Designing a minibinder against ribosomal protein bS20

The binder covers a mostly helical face of the small ribosomal subunit protein bS20, where lysines and arginines surround a patch of leucine and isoleucine side chains.

The target sequence is: MPNIKSQKKRVLTNEKSRASNKAIKSEIRTAIKKALAAKKDEATDATDLINHAVSLVDKGVKKGILKPNKAAREKSRLMQA

The starting binder, 79 residues long, is: PLPYYSAEAEEYIEKAYAILGDDFAFFAGPEDFDSVAELIEALQDVLEFVEIGYIELSKEEAEEAKEYLEEAIEALKAQ

A model of the two together, with the target as the first chain:
Amino acid sequence: MPNIKSQKKRVLTNEKSRASNKAIKSEIRTAIKKALAAKKDEATDATDLINHAVSLVDKGVKKGILKPNKAAREKSRLMQA
Amino acid sequence: PLPYYSAEAEEYIEKAYAILGDDFAFFAGPEDFDSVAELIEALQDVLEFVEIGYIELSKEEAEEAKEYLEEAIEALKAQ
Repeated sequence: MPNIKSQKKRVLTNEKSRASNKAIKSEIRTAIKKALAAKKDEATDATDLINHAVSLVDKGVKKGILKPNKAAREKSRLMQA
Repeated sequence: PLPYYSAEAEEYIEKAYAILGDDFAFFAGPEDFDSVAELIEALQDVLEFVEIGYIELSKEEAEEAKEYLEEAIEALKAQ
């Protein structure tokens, strides 16, 4: 019979992981929007915003939210925009 | 739990997904959201990415994706 403590920890971990993955996807979208707007407006912080968006995309790969090929595509889009 | 999506909203979401593929699944996959409002925000972001050319589509594909995204957003707001 599985340990109740072990099952509770597994359920909480899965729910926390799902919520964290949702948050990271939302951050990536927001970071992309901000970087693109800054680049279009030629704002002085555009490079910093692009680098931030790139770091979030890399974090997504580390967390398994997106595959390396998808991450490379998003980074290429950010650099060319 | 996943929010309710009307049959009309689901139809337009599926049509948008057929055009956008992996980009739609990543940015606005409806299973990722806990509320209709969060999904609407994601769809609006994808619509912007199509309009400004961040998501690269042919002219025909971009016009169709824009229409389906707009219809999905309106259907979600109406339910």

At the outset, binder F26, F27, F49, I52 and Y54 lie against a patch that includes target I32, L36, L66 and L78. Binder aspartates and a glutamate form salt bridges with target K22, K25, R29, K33, K70 and R77. Every structure and outcome here is a computer model's prediction, not a laboratory measurement. Each round changes the binder and compares the result with the current lead, initially the starting design.

What does D23→E do in the binder's second helix? The design ranks worse. D23 forms salt bridges with target K70 and R77, whereas glutamate keeps only the link to R77 and still sits near the like charge of target E74. The shorter acid probably fits better between these basic groups.

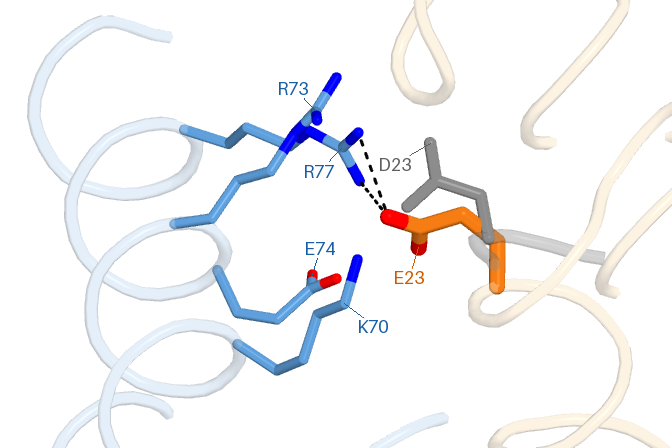
D23→E near target K70, R73, E74 and R77, with the old side chain in gray, the new one in orange and target residues in blue. Here and below, any dashes link polar atoms that lie close in one sampled model; only those that persist from model to model count as bonds in the text.

How does A42→W, in the third helix, fare? Predicted affinity is much lower. Alanine only grazes target R29, and tryptophan rests against it. Elsewhere, though, binder D23 loses its salt bridge to target K70, and binder F26 and F27 shuffle their contacts. The bulky ring seems to unsettle the surrounding fit.

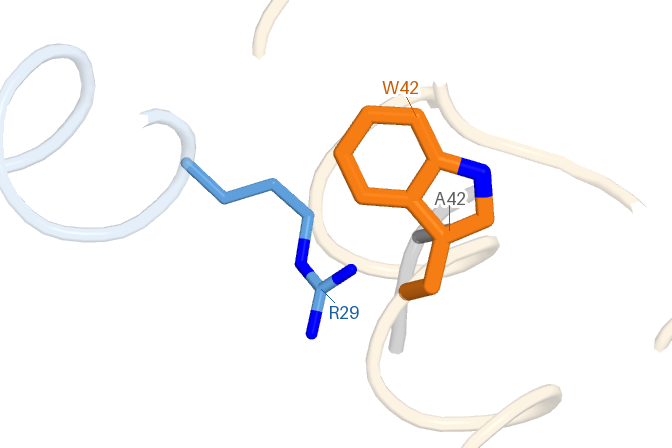
A42→W beside target R29.

What follows from F26→N in the second helix? The predicted effect is strongly negative. Phenylalanine lies against target K25, I28, L66 and K70, with a backbone hydrogen bond to K25. Asparagine retains only L66 and K70, although binder A25 takes up a backbone bond to target K25. A small polar amide is probably a poor cover for this greasy spot.

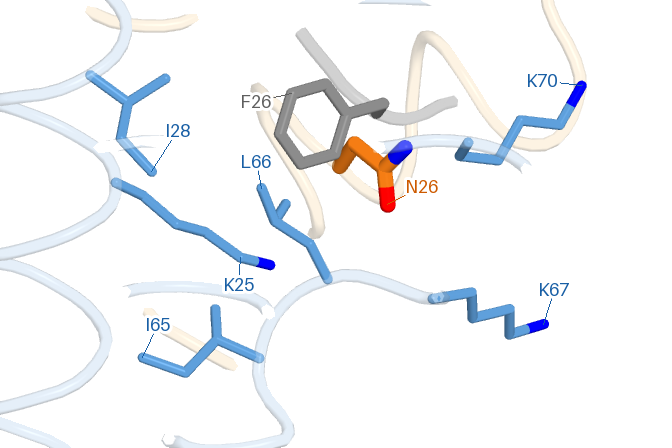
F26→N among target K25, I28, L66 and K70.

And F27→I, one position along? This is expected to hurt. Isoleucine keeps the backbone hydrogen bond and side-chain contact with target R29 but loses the ring's contacts with target I32 and E74. The binder shifts, and its F26 no longer leans on target K25. The branched chain apparently lacks the ring's reach.

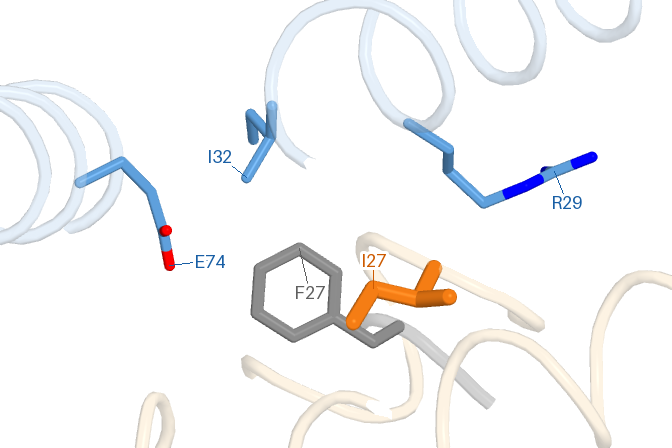
F27→I near target R29, I32 and E74.

What happens with F26→N/D45→Y/I52→A? The variant ranks far worse, and the model cannot place it reliably. The changes remove the ring at 26, the acid that pairs with target R29 and K33, and the side chain covering target L36. F26→N is already costly alone, so what the third-helix changes add is unknown.

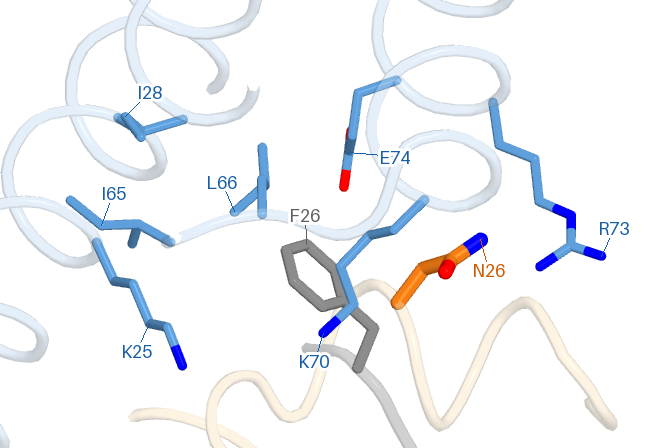
F26→N, one of this round's changes, with target K25, I28, L66 and K70.

What is the effect of A42→V? Predicted affinity is lower. Valine, like alanine, just brushes target R29, while binder D45 loses its close packing with target K33 and binder F27 loses target E74. Together with the tryptophan result, this suggests little room for extra bulk at 42.

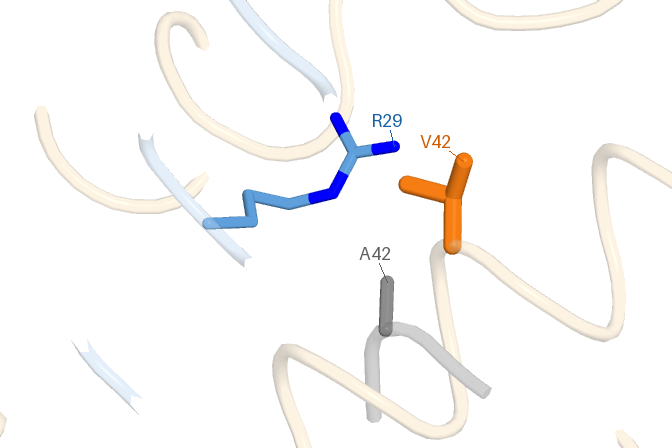
A42→V next to target R29.

How does F33→E/D45→Q/E48→D compare? It ranks much worse, with no dependable binding arrangement. In the current lead, binder F33, in the loop after the second helix, skims target K22 and R29, and binder E48 skims target K33. Glutamine at 45 lacks the charge that pairs with target R29 and K33, a plausible cause that this combination cannot isolate.

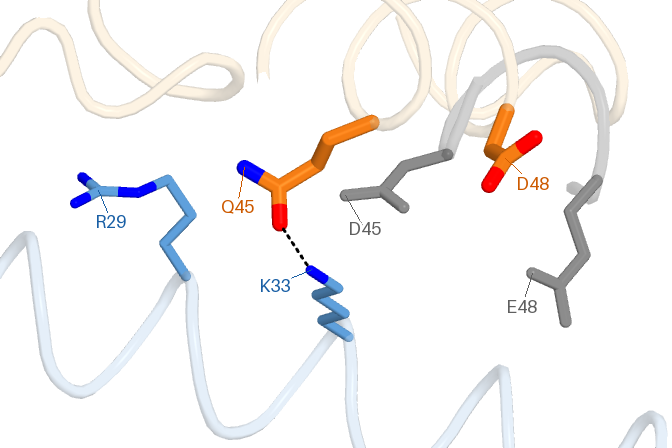
D45→Q and E48→D near target R29 and K33.

What about F33→P/A42→M/I55→V? These changes are expected to hurt badly, and the binder's placement becomes uncertain. All the original residues touch the target only lightly, binder I55 at target R77. Proline may constrain the loop and methionine may crowd position 42, but the contacts do not settle the cause.

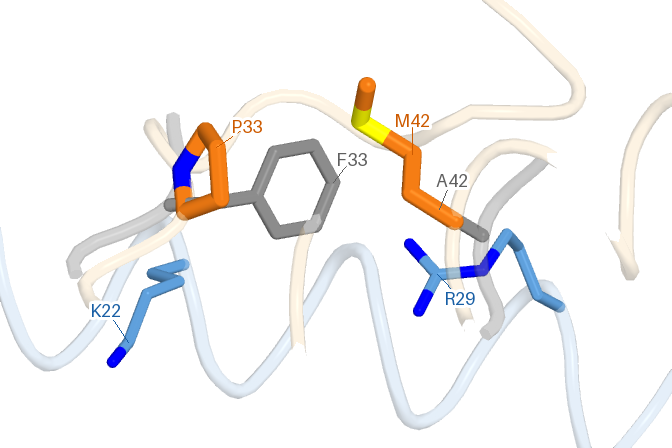
A42→M and F33→P, laid onto the current lead's pose, near target K22 and R29.

Where does F27→L leave the design? It ranks worse. Like isoleucine, leucine holds on to target R29 but gives up target I32 and E74. The binder again shifts, with its F26 trading target K25 for target E74. Both aliphatic replacements fall short in the same way, which suggests that the broad ring matters beyond simple hydrophobicity.

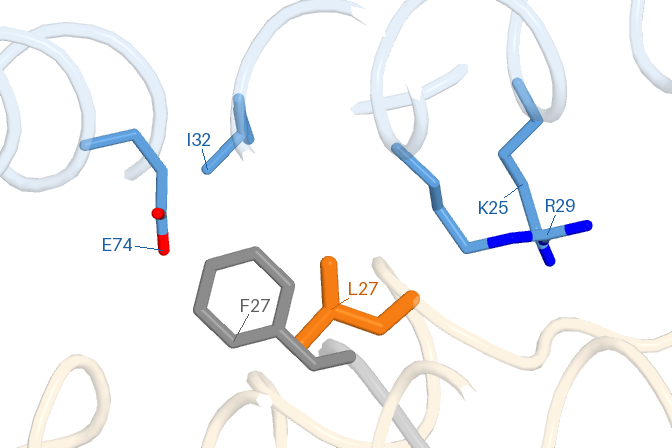
F27→L among target K25, R29, I32 and E74.

What does F33→E do on its own? The predicted effect is negative. Glutamate comes within light contact of target R18, K22 and R29 but forms no salt bridge. Binder A25 and E31 gain contacts with target K25 and Q7, so the contacts leave the decline unexplained. Placing an acid near basic residues is evidently no guarantee of a gain.

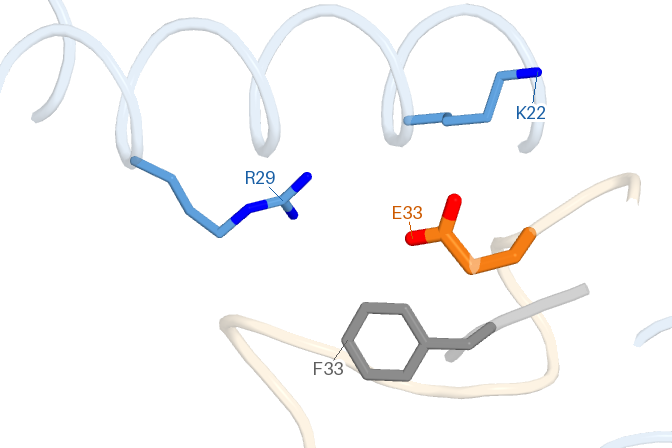
F33→E near target K22 and R29.

How does the binder respond to F27→M/F33→T/F49→H? Predicted affinity is far lower, and the model finds no arrangement it trusts. Every change replaces a phenylalanine, including F27 and F49, which both cover target I32; binder F49 also meets target K33 and L36. Thinner hydrophobic cover is a likely reason, though the individual effects cannot be separated.

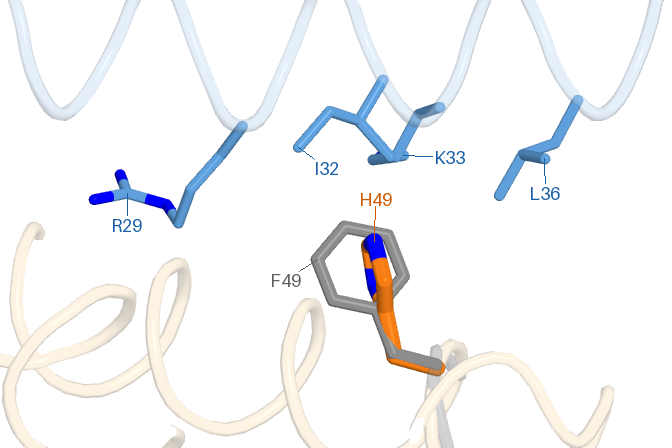
F49→H, laid onto the current lead's pose, with target R29, I32, K33 and L36.

What comes of E38→R in the third helix? The design ranks far worse and has no reliable position on the target. Glutamate forms a salt bridge with target K22. Arginine reverses that charge, probably turning attraction into repulsion on an already positive surface.

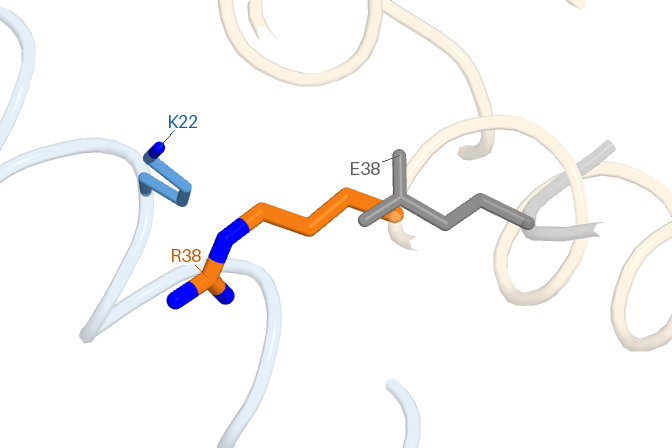
E38→R beside target K22.

What is the result of F26→L/F33→Y/E74→A? This variant ranks better and becomes the current lead, so all its changes carry forward. Binder L26 nestles against target L66, K70 and E74, letting go of target K25 and I28, while binder F27 loses target E74. Unlike asparagine, leucine keeps position 26 hydrophobic, which may be why it is tolerated.

Binder Y33 makes a hydrogen bond to target R29 where phenylalanine only brushed it, plausibly through the added hydroxyl. Binder D22 also gains a salt bridge with target K70. The binder's own position 74, in its fourth helix, has no steady target contact before or after. No single change can be given the credit.

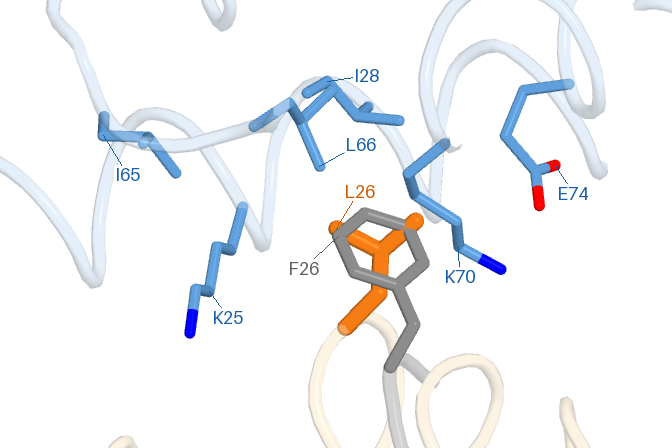
F26→L, one of this round's changes, with target K25, I28, L66, K70 and E74.

What does G29→N do in the loop after the second helix? Predicted affinity is higher, and this design becomes the current lead. Glycine has no lasting target contact, whereas asparagine lightly meets target K25, and binder D32 now also rests against target K22. The direct contact is slight, so the benefit may come from steadying a flexible loop.

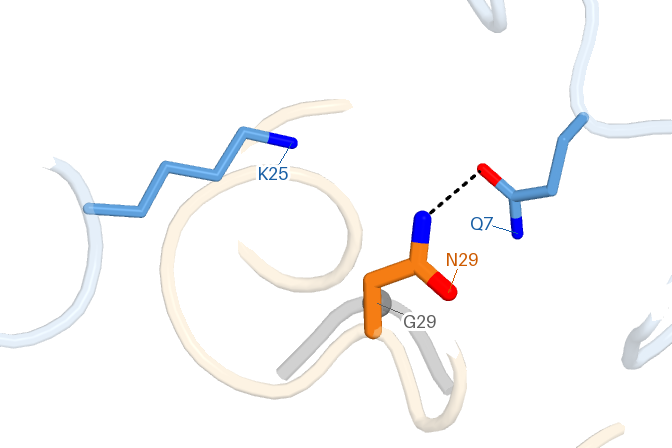
G29→N with target Q7 and K25.

How does E14→D in the first helix compare? The ranking is essentially unchanged, and the current lead stays. Neither acid makes steady contact with the target, so a swap that preserves charge probably has little to disturb.

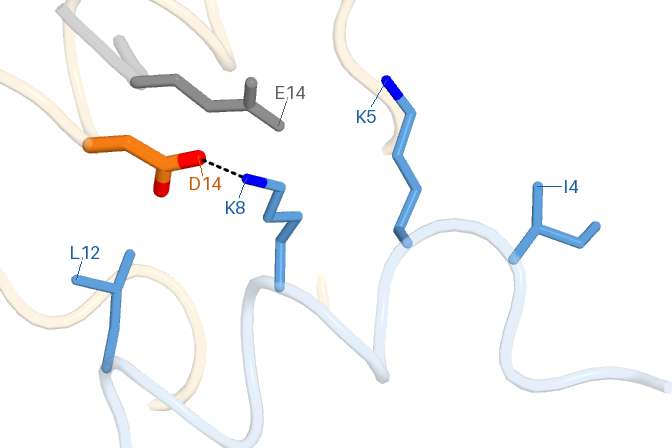
E14→D with target I4, K5, K8 and L12.

What follows from D32→E/A42→L/I55→S? The predicted effect is strongly negative. In the loop, binder E32 keeps the salt bridge to target K25 and adds backbone hydrogen bonds to target R18 and K22. Binder L42 only grazes target R29, which alanine sits snugly against in the current lead, and binder S55 remains marginal at target R77. The binder shifts, and its D22 and D23 lose their salt bridges to target K70. Those losses may outweigh the new bonds; bulk at 42 is a suspect, but is not isolated here.

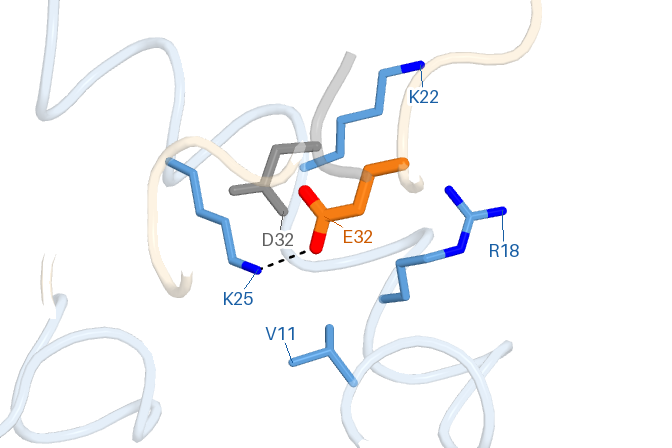
D32→E, one of this round's changes, near target R18, K22 and K25.

The best design overall carries F26→L/G29→N/F33→Y/E74→A. It ranks far better than the start, and its predicted interface is confident.

Its sequence is: PLPYYSAEAEEYIEKAYAILGDDFALFANPEDYDSVAELIEALQDVLEFVEIGYIELSKEEAEEAKEYLEEAIAALKAQ

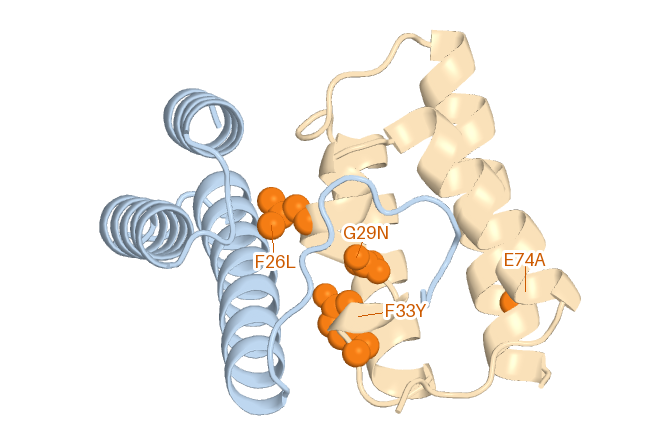
The final complex, with the target in pale blue, the binder in pale orange and side chains that differ from the start as orange spheres.

On this target, the predictions favor a hydrophobic center bordered by well-placed acids. Binder F27, F49, I52 and Y54 cover target I32, L36 and L78 between them, and binder L26 covers target L66. Position 27 does best with its aromatic ring, and position 26 with a nonpolar side chain. The evidence for 49, 52 and 54 is weaker, since none is changed alone.

Around that center, binder D22 and D23 pair with target K70, and D23 also with target R77. Binder D32 pairs with target K25, binder D34 with target K22, binder D45 with target R29 and K33, and binder E56 with target R73 and R77. In the binder's loop, the predictions favor asparagine over glycine at 29, and the best design has a hydrogen-bonding tyrosine at 33.

The changes to avoid, by these predictions, are enlarging alanine 42, lengthening aspartate 23, putting asparagine at 26, replacing the ring at 27 with leucine or isoleucine, placing glutamate at 33, and making position 38 positive.